Antibody recognition of PurS

The target is the phosphoribosylformylglycinamidine synthase subunit PurS, from the Terrabacteria group.

Target sequence: MAKVVVDVMPKAEILDPQGQAVAGALARLGVDGVGDVRQGKHFELEVDDSVDDETLQRVAATLLANPVIEDWVVTRA

Starting antibody Fv, numbered sequentially along each chain: VH: EVQLVESGGGLVKPGGSLKLSCAASGFTFSNYYMSWVRQSPEKRLEWVAEVNKDGSQKYYPDTLTGRFTISRDNAKNTLYLEMTSLRSEDTAMYYCASGRRGKAYWGQGTLVTVSA VL: DIVMTQSPSSLAVSVGEKVTMSCRSSQSLLLEDYGTNGLAWFQQKPGQSPKMLIYWASTRASGVPDRFTGSGSGTDFTLTISSVQAEDLAVYYCKQFYSYYTFGGGTKLEIK

Co-folded model of the target and the binder:
């Protein structure tokens, strides 16, 4: 078994409503100097050593991320 | 600021081919997905193609699969659309498009006319 | 494909009047992870390329006047212009970005 990390973020072109809500809350709390905030998802998978990179990319693209609005990065730990 | 400039449109006969270009400036081109959207003479808008940051993934509506190819050259900040087996219903204004955090950037368009 | 249906196809109003227009999708556009809908509204003035007005069904794009309001969820969406101005003469399109992209047929707004 090996550890695989999949980090999922909204595409740069997507307005992130969750990040905007955080940025607004920081401003209301008087926190200065924080510009844009963007929120993502972090997945940690334990996979059989036989699982190849093509399969991991397919899992990320079809199940963990929404390929219309999100990017992902697959990293073997 | 952000500029997208399309070129390569023109008059072509049915069954012909055409390659469109979109020159991009004012942003880090390789950080963004790019798209083509067309507008028919009847003013209908239709998404045509999308390509990811490095050009390795390309997406099309089912109706256009096999006839159109999107590509990009990140060294030249240029997006392409290669169109083959053109039909009269492909007559449209073709726009290069990209989004940026709740803003959509569109070029001025390049006109493709498919007529005998 | 998700079919987007806009109504009416055209309408004419006087300056200062309230306008509503409808966009319906053939399936829900709710993105559960985001708690909102993959829908945008665009304005296309004569001779211009489209310009985004509303993103995520209800969020105004930068620089868009507050007289433009997007509302709705699931399959039924509305664009409202609270007090129409002469410069609002345009065709208005909705676009889903739930499963790639499809546009509605547009609503043409004319000023009497």
């Amino acid at each position: 078994m090996a550890k695989v990390v999949v980090d999922v973020m909204p595409k740069a072109e997507i307005l992130d409503p969750q990040g905007q809500a955080v940025a607004g809350a920081l401003a209301r709390l008087g926190v200065d100097g924080v510009g844009d905030v963007r929120q993502g998802k972090h997945f940690e998978l334990e996979v059989d050593d036989s699982v190849d990179d093509e399969t991991l990319q397919r899992v990320a693209a079809t199940l963990l991320a929404n390929p219309v609005i999100e990017d992902w990065v697959v990293t073997r730990a | 600021e952000v500029q997208l400039v399309e070129s390569g449109g023109g008059l072509v006969k049915p069954g012909g081919s055409l390659k469109l270009s979109c020159a991009a400036s004012g942003f880090t081109f390789s950080n963004y997905y790019m798209s083509w959207v067309r507008q028919s003479p009847e003013k209908r808008l239709e998404w045509v193609a999308e390509v990811n940051k490095d050009g390795s993934q390309k997406y099309y509506p089912d109706t256009l699969t096999g006839r159109f190819t999107i590509s990009r050259d990140n060294a030249k900040n240029t997006l392409y659309l290669e169109m083959t087996s053109l039909r009269s219903e492909d007559t449209a204004m073709y726009y290069c498009a990209s989004g940026r955090r709740g803003k959509a950037y569109w070029g001025q368009g390049t006109l493709v006319t498919v007529s005998a | 494909d998700i079919v987007m249906t806009q109504s009416p196809s055209s309408l004419a109003v006087s300056v200062g009047e309230k306008v509503t227009m409808s966009c319906r999708s053939s399936q829900s556009l709710l993105l559960e992870d985001y708690g909102t809908n993959g829908l945008a509204w665009f304005q296309q003035k004569p001779g211009q390329s489209p310009k985004m007005l509303i993103y995520w069904a209800s969020t105004r794009a930068s620089g868009v006047p507050d007289r433009f309001t997007g509302s709705g969820s699931g399959t039924d969406f509305t664009l409202t212009i609270s007090s129409v101005q002469a410069e609002d003469l345009a065709v208005y399109y909705c676009k889903q970005f739930y499963s790639y992209y499809t546009f509605g047929g547009g609503t043409k707004l004319e000023i009497k």

All structures are predicted, and the outcomes are computed from their interfaces rather than measured.

The first trial introduces heavy-chain K53Y, which is predicted to be tolerated. The CDR-H2 lysine forms a salt bridge with target D71, whereas tyrosine packs against that aspartate and hydrogen-bonds to it. Heavy-chain Y33 meanwhile loses its hold on D71, so the gains and losses may cancel. The starting design remains the parent sequence.

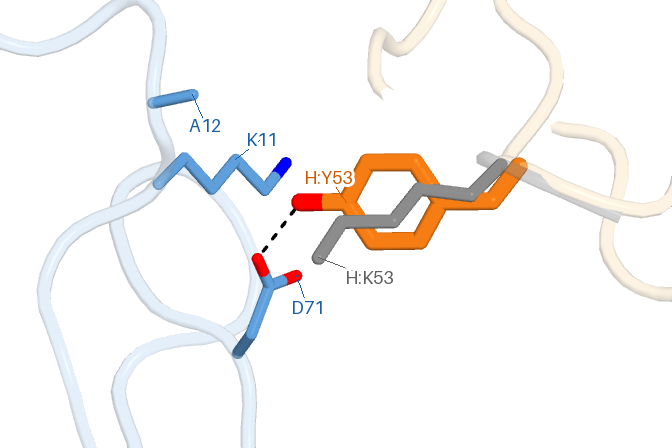
Heavy-chain K53Y with target K11, A12 and D71; in close-ups the old side chain is gray, the new one orange and the target's residues blue. In every panel, a dashed line is a polar contact in that particular model; the description keeps to bonds found in a majority of the models.

Light-chain S99P is predicted to impair binding severely. This CDR-L3 serine only grazes target V68, and the proline variant yields no reliable model of the complex. Proline restricts the backbone and removes an amide hydrogen, so it may distort a loop whose neighboring residues press on target V68 and I69. Serine stays.

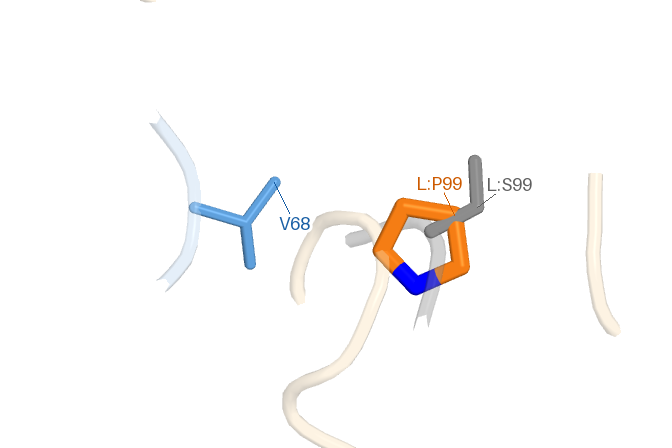
Light-chain S99P with target V68.

With heavy-chain Q57K and light-chain Y100W together, the modelled interface improves. The CDR-H2 glutamine has no persistent contact, but lysine lies against target W72. In CDR-L3, the tyrosine packs on target V68, and the larger tryptophan covers P67 as well. Both mutations plausibly bury more nonpolar surface, though their contributions cannot be separated. Both enter the parent sequence.

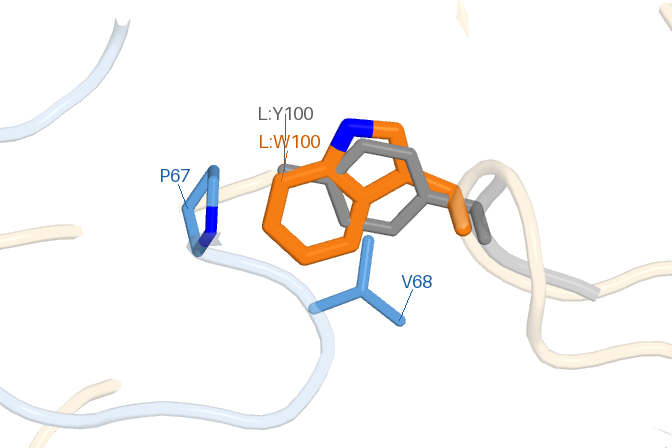
Light-chain Y100W with target P67 and V68.

Light-chain Y34I leaves predicted binding about the same. The CDR-L1 tyrosine packs against target P17, I69 and E70 and hydrogen-bonds to E70, while isoleucine rests on target Q18 instead. Light-chain D33 loses a backbone hydrogen bond with Q18, but light-chain T36 and W56 pick up P17 and I69, respectively, which may compensate. The mutation is not kept.

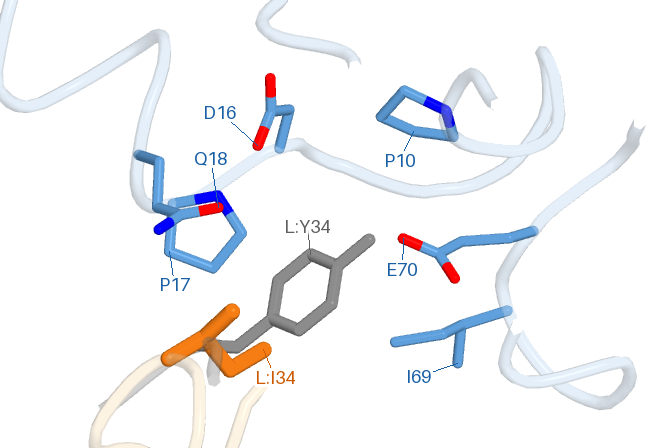
Light-chain Y34I with target P10, D16, P17, Q18, I69 and E70.

Heavy-chain G99L and G102E, tried together, come out far behind in the prediction. These CDR-H3 glycines lightly touch target E13 and L15, respectively, and the variant cannot be placed on the target with confidence. Side chains here may crowd the target's loop or disfavor a backbone shape that glycine allows, but either mutation could be responsible. Both glycines are retained.

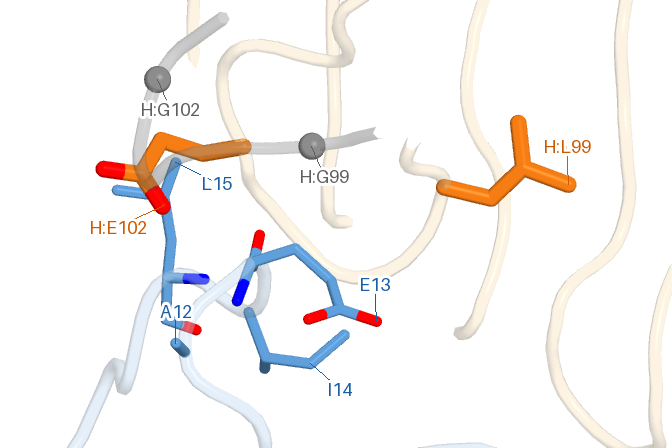
Heavy-chain G99L and G102E, laid onto the parent sequence's pose, with target A12, E13, I14 and L15.

Heavy-chain Y33E is predicted to weaken binding. The CDR-H1 tyrosine packs on target K11 and D71 and hydrogen-bonds to D71. Glutamate forms a salt bridge with K11 but sits near the like charges of target E13 and D71. Some contacts appear elsewhere, while heavy-chain Y32 and K57 lose their packing on target A12 and W72. Repulsion and the missing ring probably outweigh the new ion pair, and the parent sequence stands.

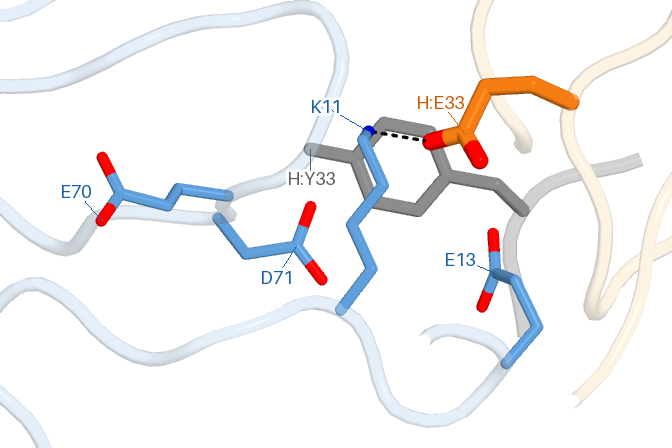
Heavy-chain Y33E with target K11, E13, E70 and D71.

The mutation light-chain F97G is predicted to be highly damaging. The CDR-L3 phenylalanine packs against target I69, and with glycine there is no dependable binding pose. Removing the ring probably leaves a cavity beside this hydrophobic residue and may also loosen the loop. Phenylalanine is kept.

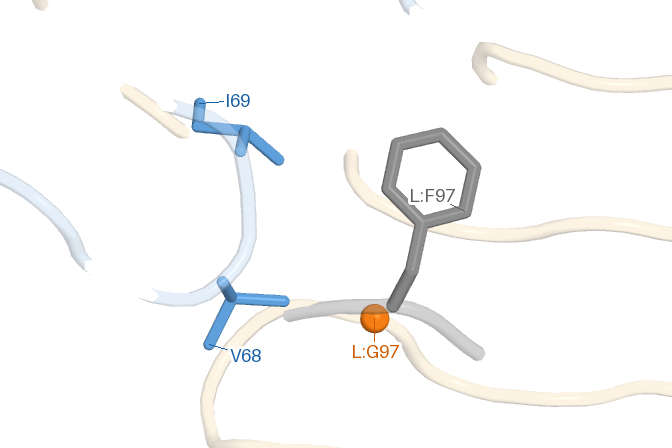
Light-chain F97G with target V68 and I69.

Light-chain Y55M is predicted to strengthen binding greatly. In the parent sequence this framework tyrosine packs on target L15, whereas methionine engages both I14 and L15. Backbone-to-backbone hydrogen bonds also form from heavy-chain R101 to target A12 and from heavy-chain G102 to target E13, although light-chain D33 loses its bond with target Q18. The slimmer, flexible side chain may fit the aliphatic pair better and let the target's loop settle against CDR-H3. M55 is carried forward.

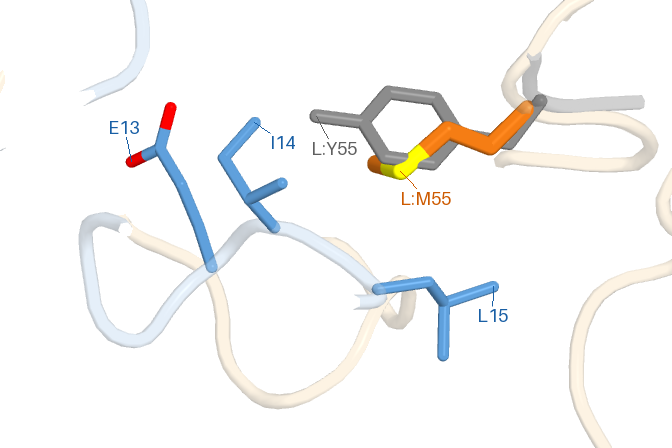
Light-chain Y55M with target E13, I14 and L15.

Heavy-chain R101N comes out level in the prediction. The CDR-H3 arginine forms a salt bridge with target D36 and packs on target R38, close to its like charge. Asparagine gives up these contacts but keeps the backbone hydrogen bond with target A12, and light-chain D33 regains its bond with target Q18. Attraction and repulsion may roughly balance for arginine, leaving the backbone as the useful part. The parent sequence is unchanged.

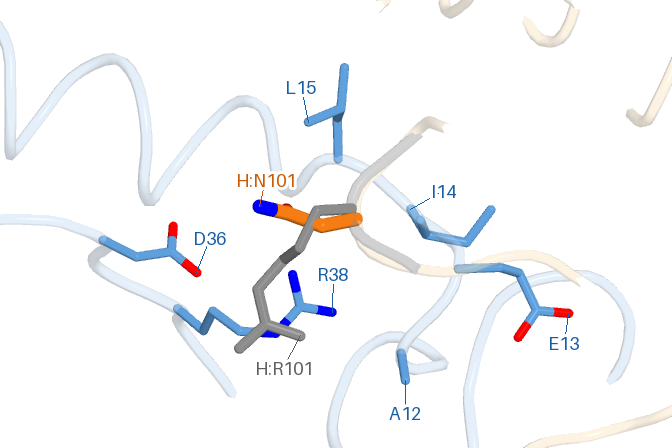
Heavy-chain R101N with target A12, E13, I14, L15, D36 and R38.

When heavy-chain Y32F is combined with light-chain Y101E, the modelled interface deteriorates. In CDR-H1, phenylalanine packs on target A12 just as tyrosine does. The CDR-L3 tyrosine packs on target V68 and hydrogen-bonds to its backbone, whereas glutamate makes no lasting contact. Light-chain T59 gains packing on target L15. The lost contacts point toward Y101E, but the trial does not isolate it, and neither mutation is adopted.

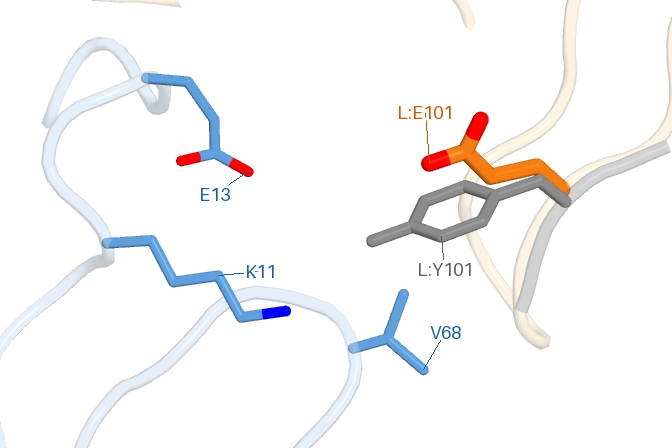
Light-chain Y101E with target K11, E13 and V68.

The pairing of heavy-chain R100N with light-chain W100D is predicted to impair binding. In CDR-H3, arginine and asparagine alike only skim target A12 and E13. In CDR-L3, tryptophan covers target P67 and V68, but aspartate scarcely reaches V68. Light-chain T59 gains packing on target L15, and light-chain Y101 a hydrogen bond to target K11. Replacing a broad ring with a small charged group beside a nonpolar patch is the likelier cause of the decline. Both mutations are dropped.

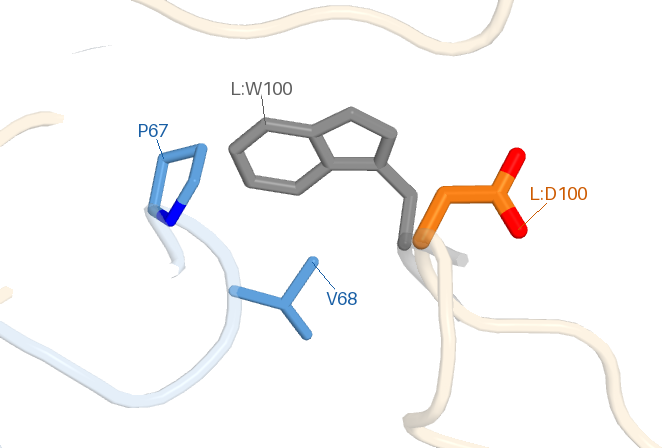
Light-chain W100D with target P67 and V68.

Heavy-chain Y33F is predicted to be tolerated. Phenylalanine keeps the packing on target K11 and D71 without the hydrogen bond to D71, and light-chain D33 recovers its bond with target Q18. Set beside Y33E, this suggests that an uncharged ring matters more here than the hydroxyl. The parent sequence keeps tyrosine.

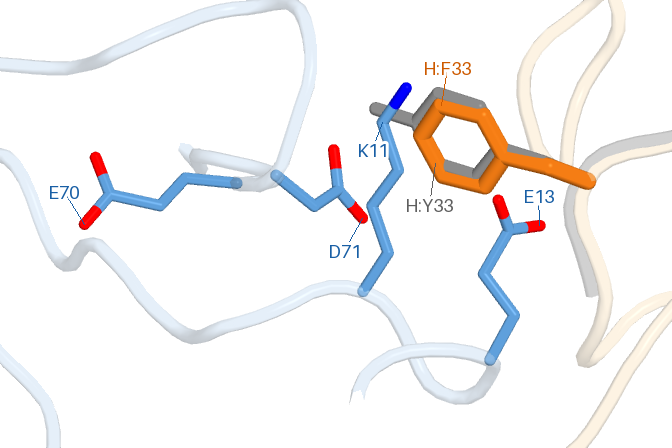
Heavy-chain Y33F with target K11, E13, E70 and D71.

Heavy-chain G99N with light-chain F97M is predicted to weaken binding sharply. Asparagine packs on target E13, which glycine only brushes, while heavy-chain R101 and G102 lose their backbone hydrogen bonds with target A12 and E13. Methionine makes only glancing contact with target V68 and I69, in place of phenylalanine's packing on I69. A displaced CDR-H3 and a poorly filled hydrophobic site could each contribute, consistent with the earlier trials at these positions. Neither mutation is kept.

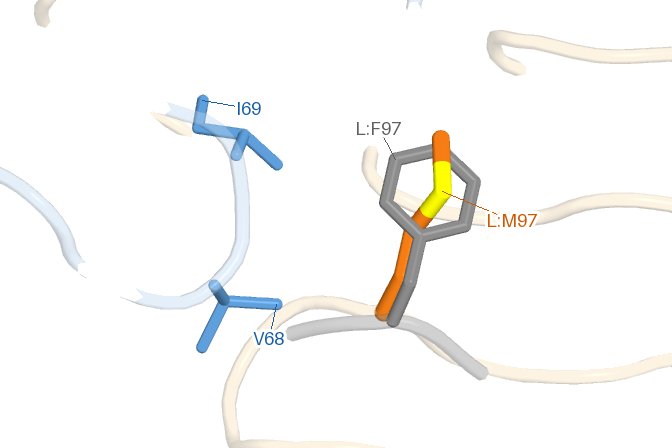
Light-chain F97M with target V68 and I69.

Heavy-chain Y32H is predicted to be advantageous. Histidine packs on target A12, as tyrosine does, so the direct contact does not explain the gain. Elsewhere, heavy-chain R101 adds a backbone hydrogen bond with target E13, and light-chain D33 one with target Q18. The smaller polar ring may allow slightly closer seating. H32 joins the parent sequence.

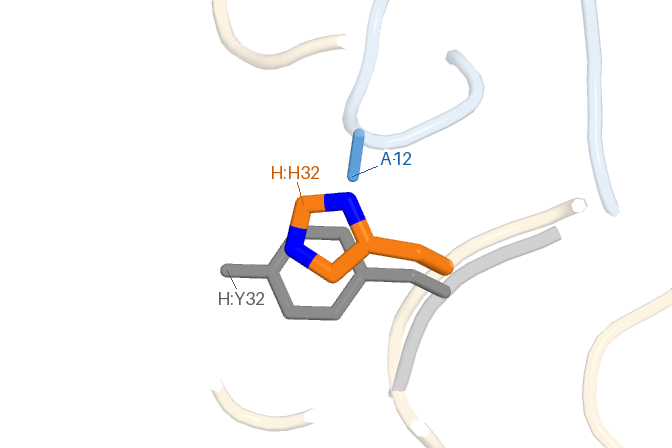
Heavy-chain Y32H with target A12.

With heavy-chain R100E, the modelled interface is about as good as before. Glutamate, like arginine, lies at the fringe of target A12 and E13, although heavy-chain R101 loses a hydrogen bond to the A12 backbone. Tolerance of a charge reversal suggests that this side chain contributes little, and supports W100D as the main liability in the earlier pairing. Arginine stays.

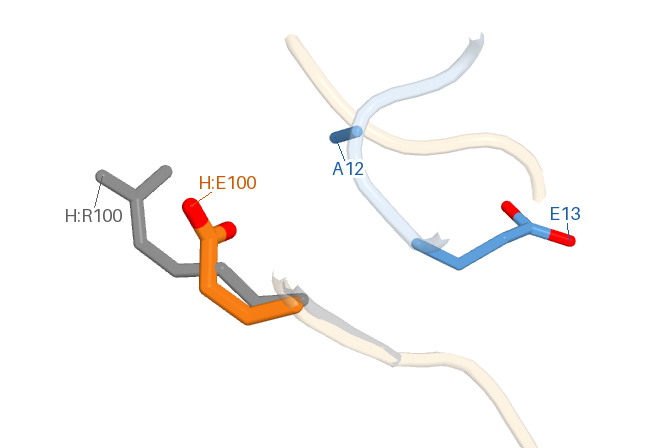
Heavy-chain R100E with target A12 and E13.

The best design overall carries heavy-chain Y32H and Q57K with light-chain Y55M and Y100W. It comes out far ahead of the starting design in the prediction, and its interface is modelled with confidence.

Final sequence: VH: EVQLVESGGGLVKPGGSLKLSCAASGFTFSNHYMSWVRQSPEKRLEWVAEVNKDGSKKYYPDTLTGRFTISRDNAKNTLYLEMTSLRSEDTAMYYCASGRRGKAYWGQGTLVTVSA VL: DIVMTQSPSSLAVSVGEKVTMSCRSSQSLLLEDYGTNGLAWFQQKPGQSPKMLIMWASTRASGVPDRFTGSGSGTDFTLTISSVQAEDLAVYYCKQFYSWYTFGGGTKLEIK

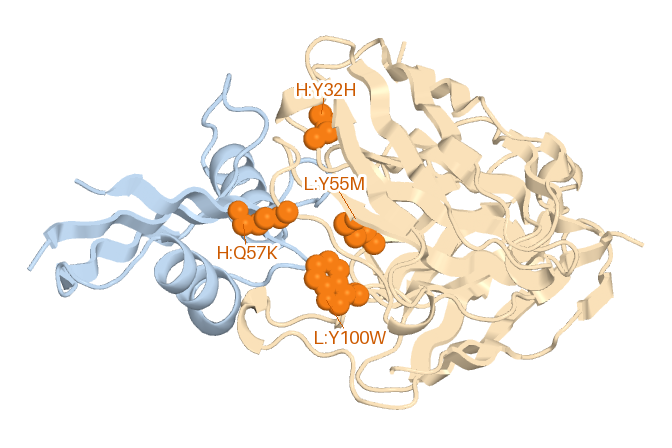
The whole final complex, with the target pale blue, the binder pale orange and the side chains that differ from the start as orange spheres.

The predictions favor a binder that covers two nonpolar patches on PurS. Target I14 and L15 suit a flexible hydrophobic methionine at light-chain 55, beside light-chain W56. Target P67, V68 and I69 suit the aromatic rings of light-chain F97, W100 and Y101. Between these patches, target A12 and E13 offer backbone hydrogen bonds to CDR-H3, best preserved with heavy-chain G99 and G102, while histidine is favored at heavy-chain 32.

Around target K11 and D71, the models favor an uncharged aromatic ring at heavy-chain 33, flanked by salt bridges from heavy-chain E50 and K53, though tyrosine can replace the latter. Heavy-chain K57 extends the interface to target W72. Heavy-chain 100 and 101 and light-chain 34 tolerate the substitutions tried.

The predictions argue against proline at light-chain 99, loss of the ring at light-chain 97, and an acidic side chain at heavy-chain 33. On the less direct evidence of paired mutations, they also disfavor acidic residues at light-chain 100 and 101 and added bulk at the CDR-H3 glycines.